# Shaping a minibinder against a bacterial aminoglycoside phosphotransferase domain

The target was a bacterial aminoglycoside phosphotransferase domain-containing protein, and the binder a 72-residue miniprotein.

Target: MQEIQLKGGRTTFGVVRIGNKLYRPHKQESNFANSVLKFLETQNFPYSQKYLGRDEKGRDMFEFIDGSVPIEIGDTTPSQLNDFMQIIKQMHDLTEKISPQGKVICHNDLSPCNTVFRNNHPVGIIDWDSAAYGERWEDLTYILWL

Starting binder: QDERYKKLFEILREIVYNVAKNNEEGAKEAAKEYAKHVFAAKGKDPNDEDFIKEFAKKFKKLAKELMDIIIQ

Backbone model:
């Protein structure tokens, strides 16, 4: 199967695609993010990467999300933004129960370049390495940054 | 250059924080400060009071609308 180097992410050095899987070098700081992705899968949250564990080389494996990633700021329509905000609310609501009181899990890097679109609708959020406990408003800062 | 982006992000965070805490006056003032920095970065007059106020008002309104979605 052909190994394809991926470029275009802000910090995605060393990421390769093989078939329908994405591989990236493992980092200790990714352990929390990977546990969040596993939790979201148990909740049937459909808009996150599916974390598949480690391969024989110790890389983190994810299911590849087919679609397009907007690169430029301002490519998002009002309807797409509203859909995106509803997805973020759902993720915050689900993670509240596993978070300290008054907290949720924030992605902390929400931007068009970390959102995969299909047919002009958001279908997945990628690059969860900045995930941490926080208040709901903190994720909005990143959305408005763009 | 890094310090300019860090400053802009911190001001933006202040807007969002004040909107989240229903501090209308704090959000208004932070939005005006943000508008001045954005306007200066684009080579426009950061003391154009009418334009600064209009930009800040629209930006604060957007932040509030998005906040209402995620906080209820």
């Amino acid at each position: 199967m052909q190994e394809i180097q991926l470029k275009g992410g802000r910090t995605t050095f060393g990421v390769v695609r093989i078939g329908n899987k994405l591989y990236r070098p493992h980092k200790q700081e990714s352990n929390f993010a990977n546990s969040v992705l596993k939790f979201l899968e148990t909740q049937n949250f459909p808009y996150s990467q599916k974390y598949l564990g480690r391969d024989e080389k110790g890389r983190d494996m994810f299911e590849f999300i087919d679609g397009s990633v907007p690169i430029e700021i301002g490519d998002t329509t009002p309807s797409q933004l509203n859909d995106f905000m509803q997805i973020i609310k759902q993720m915050h609501d689900l993670t509240e129960k596993i978070s300290p009181q008054g907290k949720v899990i924030c992605h902390n890097d929400l931007s068009p370049c970390n959102t995969v679109f299909r047919n002009n609708h958001p279908v997945g959020i990628i690059d969860w390495d900045s995930a941490a406990y926080g208040e709901r408003w903190e994720d909005l800062t990143y959305i408005l940054w763009l | 250059q890094d310090e300019r982006y860090k400053k802009l992000f911190e001001i933006l965070r202040e807007i969002v924080y004040n909107v989240a805490k229903n501090n209308e006056e704090g959000a208004k003032e932070a939005a005006k400060e943000y508008a001045k920095h954005v306007f200066a970065a684009k080579g426009k007059d950061p003391n154009d009071e009418d334009f600064i106020k209009e930009f800040a008002k629209k930006f604060k309104k957007l932040a509030k609308e998005l906040m209402d979605i995620i906080i209820q």

The starting design lay against a largely hydrophobic, helical patch of the target. Binder helix 1 ran along target W137, T141 and W145, with binder R13 and K21 forming salt bridges to E138 and E135. Helix 3 covered target L81, M85, L140 and L144.

All structures and binding effects here were computed by structure prediction, and none was measured. Each variant was built on the best design so far, the template. Swaps always refer to binder residues.

## Variant 1

The swaps were L8->M, F9->L, K21->E and L66->G. L8 and F9 had touched target W145, F9 also T141 and Y142; K21 had paired with E135, and L66 had covered L81, M85 and L140. Together they shifted predicted binding very unfavorably, leaving no reliable pose. Glycine probably emptied a hydrophobic site, while glutamate would repel E135.

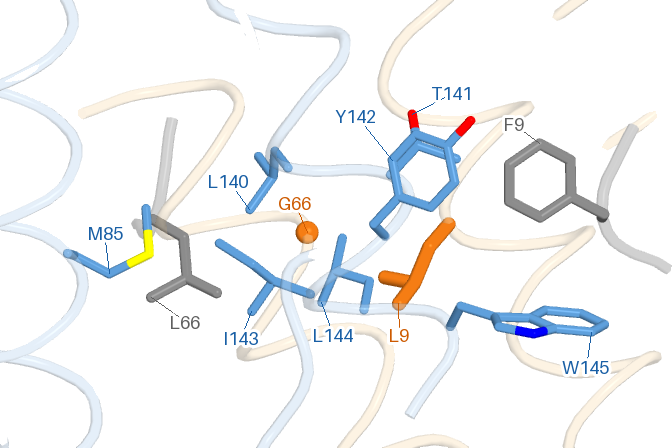
L66->G and F9->L overlaid on the template's pose near target M85, L140 and Y142, with old side chains gray, new ones orange and target residues blue. Dashes in these pictures mark polar contacts in a single prediction; the discussion ignores those that don't recur across predictions.

## Variant 2

V16->G came with Q72->W. V16 had nestled among target W137, L140 and T141, while terminal Q72 grazed K89. This variant was predicted to bind far less avidly and could not be placed with confidence. Glycine may have loosened helix 1, though the bulky tryptophan could also have contributed.

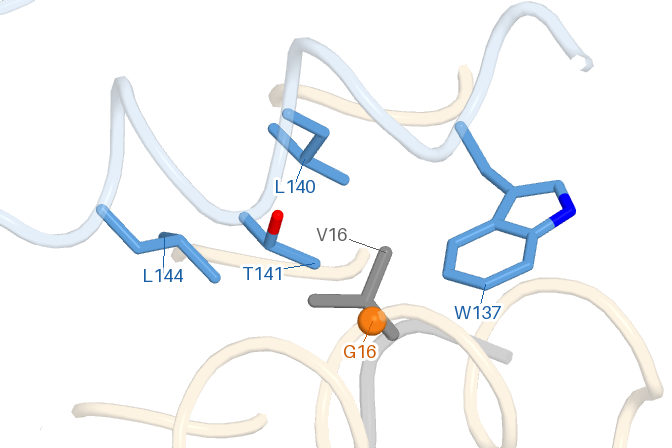
V16->G beside target W137, L140 and T141.

## Variant 3

Here L12->F joined M67->H, I69->A and I70->R. L12 had contacted target T141, L144 and W145, M67 had met W137 and L140, and both isoleucines had rested on M85. The binder ended up much weaker in the prediction, with no dependable placement. Smaller or polar replacements plausibly spoiled helix 3's greasy face.

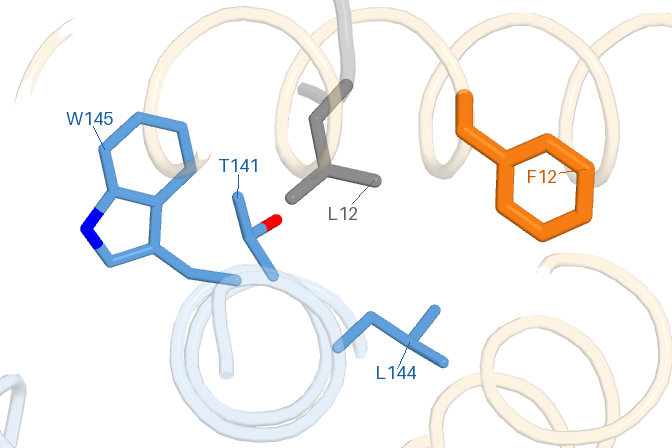
L12->F on the template's pose, near target T141, L144 and W145.

## Variant 4

F9->I replaced the ring against target T141, Y142 and W145, and L66->K the leucine against L81, M85 and L140. Computed affinity fell sharply, and the pose became uncertain. Burying a charge among those hydrophobic side chains would be costly, although the missing ring may also have mattered.

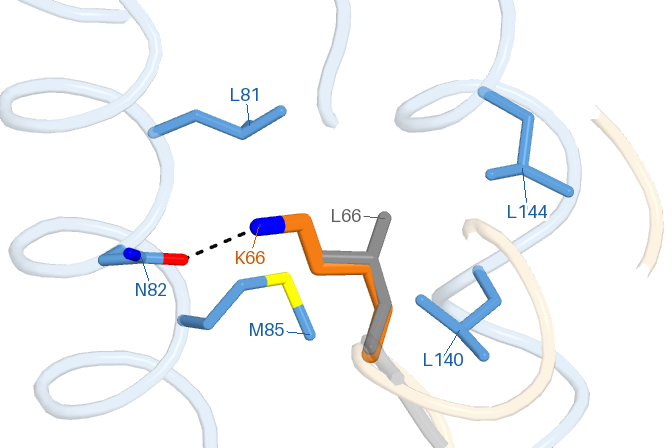
L66->K among target L81, M85 and L140.

## Variant 5

Y5->H and L12->R changed neighbors of target W145; L12 had also touched T141 and L144. This variant was predicted to bind much tighter and became the template.

R12 still lay against L144 and W145 but added a hydrogen bond to the target's T141 backbone. H5 made no lasting contact, binder L8 and F9 left W145, and V16 left T141. Arginine seems the likelier contributor, since its long stem can do some of leucine's packing while its tip reaches a carbonyl, but the swaps were never separated.

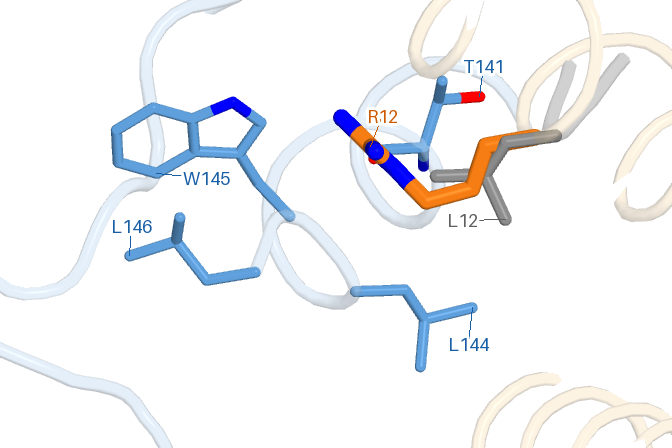
L12->R beside target T141, L144 and W145.

## Variant 6

I70->L and Q72->S altered the binder's C-terminal end. I70 had touched target M85 and hydrogen-bonded to R136 through backbone, while Q72 only brushed K89. The pair won on predicted affinity and was carried forward.

L70 kept those contacts and also reached target I88, K89 and H92, and S72 made a backbone hydrogen bond with K89. Leucine branches farther from the main chain than isoleucine, which may have fitted this pocket better.

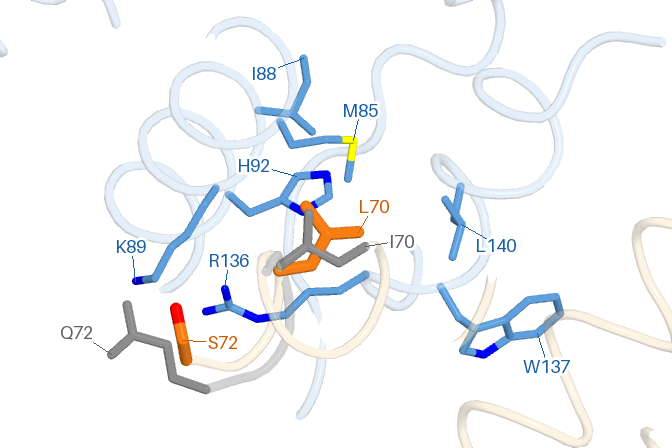
I70->L and Q72->S near target M85, I88, K89 and H92.

## Variant 7

R12->K changed the residue bonded to the target's T141 backbone, and L66->V shortened the one against L81, M85 and L140. These swaps moved modelled binding unfavorably.

K12 hydrogen-bonded to the T141 and L144 backbones but lost W145. V66 kept leucine's partners, and binder F59 and L70 gained target L146 and L140, respectively. The contacts gave no clear explanation, though valine may have filled its site less fully.

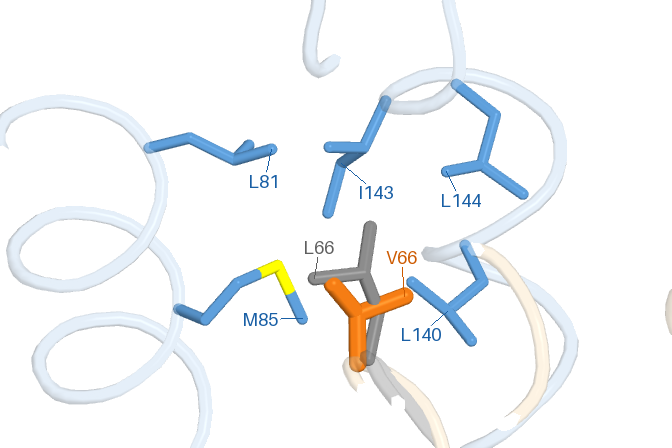
L66->V facing target L81, M85 and L140.

## Variant 8

F9->L was paired with R13->K. F9 had met target T141 and Y142, while R13 lay along W137 and T141 and paired with E138. The variant was expected to bind less avidly than the template.

L9 retained only Y142, and K13 only T141. Despite its charge, lysine lost the salt bridge, suggesting that arginine's reach and flat head mattered.

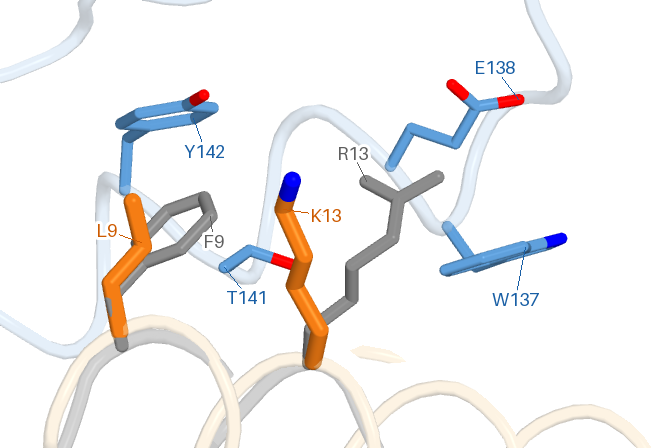
R13->K and F9->L near target W137, E138, T141 and Y142.

## Variant 9

The swaps were L8->M, V16->A, A20->S and L62->K. L8 had no persistent contact, V16 touched target W137 and L140, A20 touched W137, and L62 met L144. The binder came out stronger in the prediction and became the template.

M8 stayed clear of the target, A16 kept only L140, and S20 stayed on W137. K62 merely skimmed L81 and L146, while binder A63 took over L144. A smaller residue at 16 may have let the helices settle closer, but no swap could be credited individually.

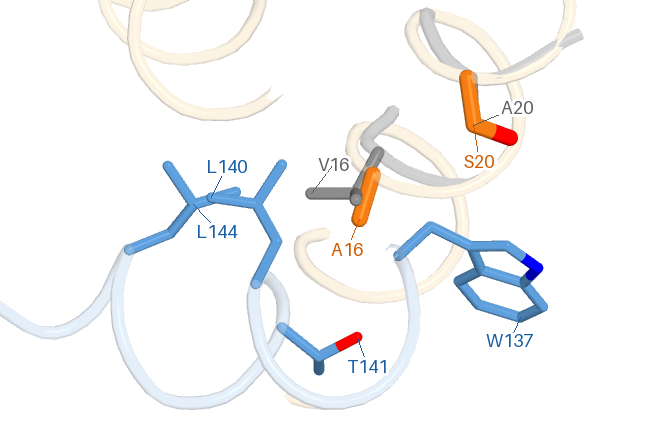
V16->A and A20->S beside target W137 and L140.

## Variant 10

S20->T and A63->L enlarged the residues against target W137 and L144, respectively. Predicted affinity dropped steeply.

T20 still touched W137, but L63 met L140 instead of L144. Binder L70 also gained L140, while A16 lost it and R12 lost L144. The extra bulk apparently nudged helix 1 out of place.

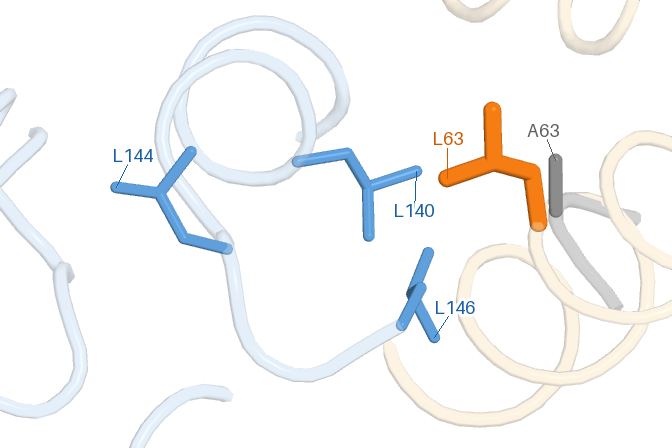
A63->L near target L140, L144 and L146.

## Variant 11

This combined R13->K, Y17->N, L66->I and L70->M. R13 had paired with target E138, Y17 had leaned on W137, and the leucines had flanked M85. The variant was computed to bind far more weakly.

K13 again lacked the salt bridge, and M70 traded I88, K89 and H92 for D139 and L140. N17 and I66 kept their predecessors' partners, so the losses at 13 and 70 were the more visible suspects.

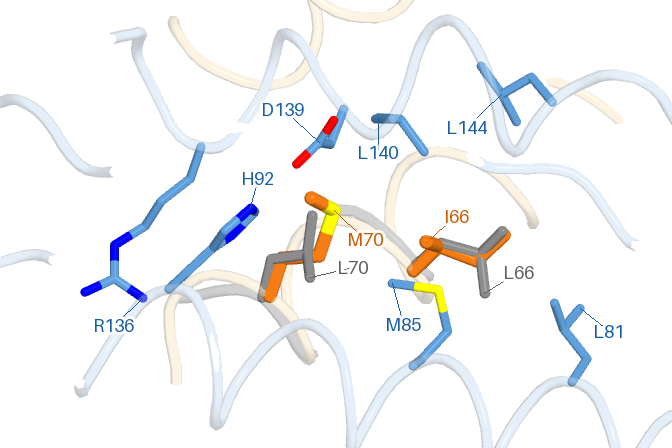
L70->M and L66->I around target L81, M85, H92 and L140.

## Variant 12

R12->A and R13->I removed the arginines bonded to the target's T141 backbone and E138. The variant lost to the template on predicted affinity.

A12 touched only W145, and I13 kept W137 and T141 without the salt bridge. Binder H5 and F9 picked up W145, and binder Y34 bonded to the L144 backbone, but these gains apparently could not replace the arginines' polar interactions.

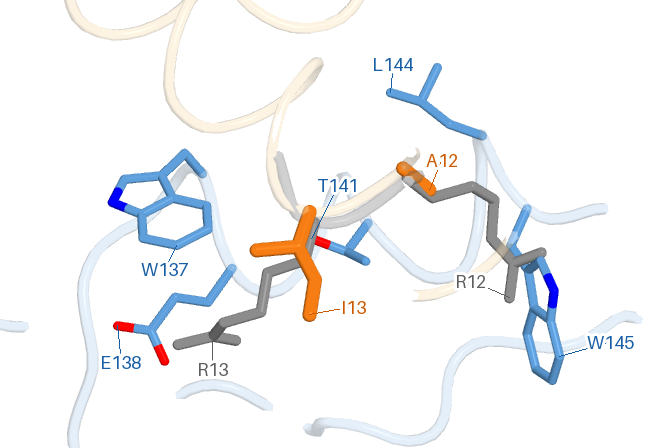
R12->A and R13->I near target E138, T141 and W145.

## Variant 13

R13->K, at the salt bridge to target E138, came with A16->K, facing L140. Predicted binding shifted strongly for the worse, and no credible pose emerged. Earlier K13 variants had still docked, so a long, charged side chain at the snug position 16 was the likelier disruption.

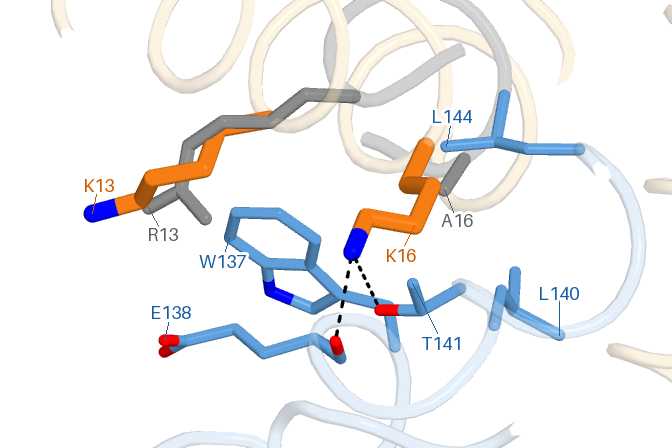
A16->K and R13->K near target W137, E138 and L140.

## Variant 14

The swaps were F9->R, R13->E, V19->D and S72->I. F9 had touched target T141 and Y142, R13 had paired with E138, V19 had grazed L140, and S72 had bonded to K89. The variant was expected to bind far less avidly, and its placement was unresolved. Glutamate would repel E138, and aspartate would suit the hydrophobic L140 poorly.

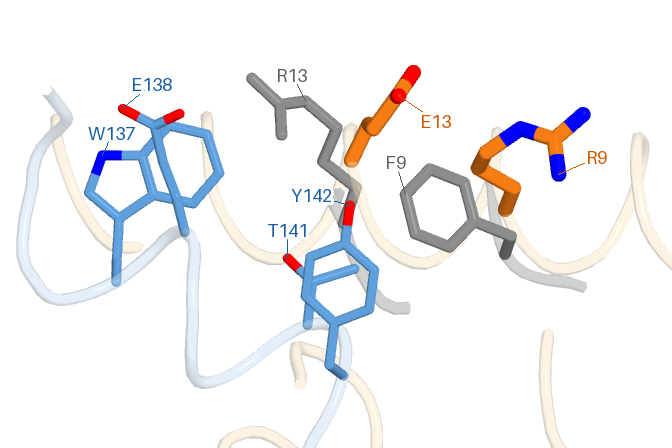
R13->E and F9->R on the template's pose, near target E138, T141 and Y142.

## Variant 15

F9->Q replaced the ring against target T141 and Y142, and A63->L the methyl against L144. The binder ended up a weaker one by prediction.

Q9 kept only Y142, and L63 turned to L146. Binder F59 and L70 gained contacts, but R12 lost L144 and W145, and A16 lost L140. The echo of variant 10 suggested that leucine at 63 unseated helix 1.

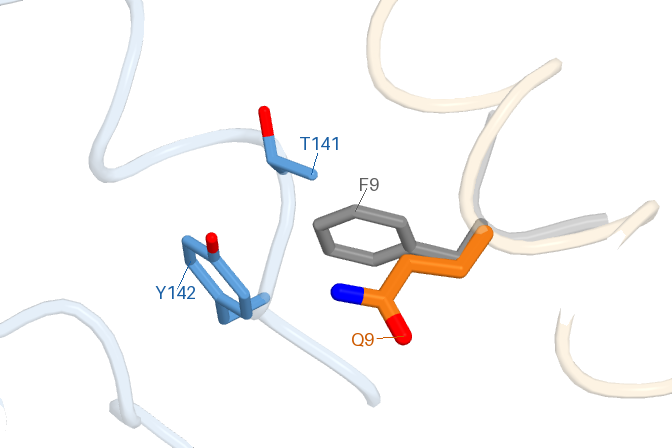
F9->Q beside target T141 and Y142.

## Variant 16

I69->G and L70->R changed residues resting on target M85; L70 had also reached I88, K89 and H92. Computed affinity plunged, with no trustworthy pose. Arginine probably sat badly near the target's positive K89 and R136, and glycine may have frayed the helix.

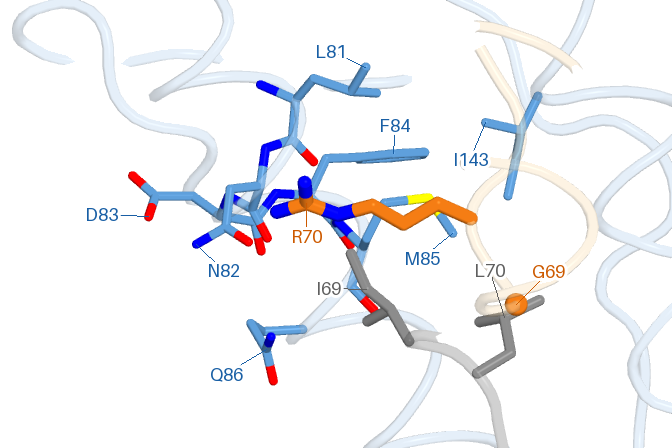
L70->R and I69->G on the template's pose, near target N82, M85 and Q86.

## Variant 17

L66->V, against target L81, M85 and L140, was combined with S72->G, at the hydrogen bond to K89. This variant was predicted to bind much more weakly.

V66 kept the same neighbors and binder I71 gained R136, but G72 no longer held the target. A floppier terminus and a less filled site at 66 may both have contributed.

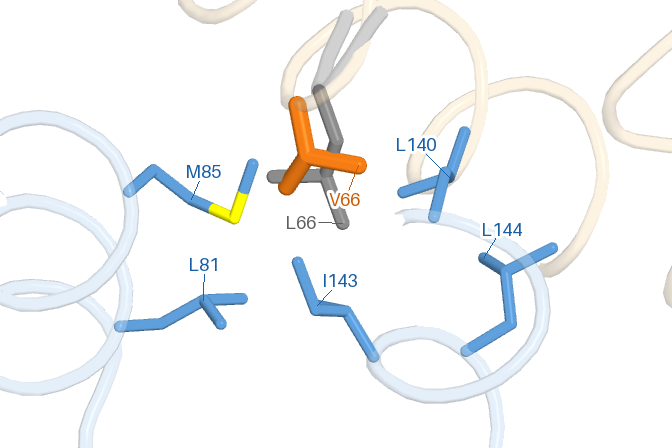
L66->V beside target L81, M85 and L140.

## What the target wants

The best design was variant 9, carrying Y5->H, L8->M, L12->R, V16->A, A20->S, L62->K, I70->L and Q72->S. Its modelled interface was confident, and its predicted binding was far better than the starting design's.

Final binder: QDERHKKMFEIRREIAYNVSKNNEEGAKEAAKEYAKHVFAAKGKDPNDEDFIKEFAKKFKKKAKELMDILIS

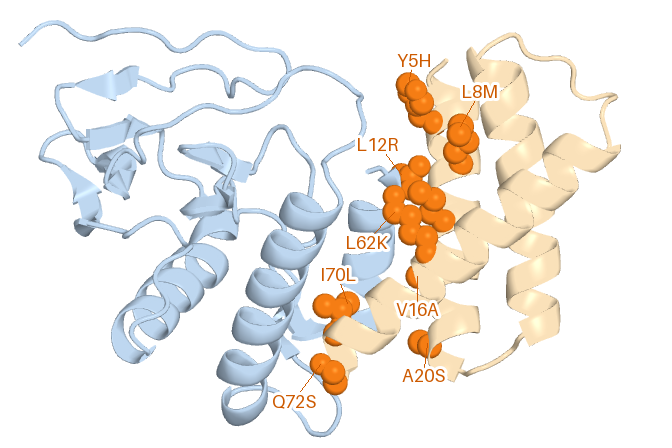
The final complex, with the target pale blue, the binder pale orange and side chains that differ from the start as orange spheres.

Because swaps always came in groups, single-position preferences remain inferences. On helix 1, the predictions favored arginine at 12 for the target's T141 backbone, arginine at 13 for E138 and W137, and phenylalanine at 9 for T141 and Y142. Binder Y17 on W137 and K21 opposite E135 stayed throughout the successive templates. Small residues suited the close approaches: alanine at 16 and 63, and serine at 20.

On helix 3, they favored a hydrophobic face, with leucine at 66 against target L81, M85 and L140, and leucine at 70 reaching I88, K89 and H92. Binder F59, M67 and I69 completed that face, and S72 held target K89.

The predictions argued against glycine at interface positions, positive charge at 16, 66 or 70, acids opposite target E135 or E138, and extra bulk at 63. Even conservative swaps, such as lysine at 13 or valine at 66, appeared only in variants predicted to bind more weakly.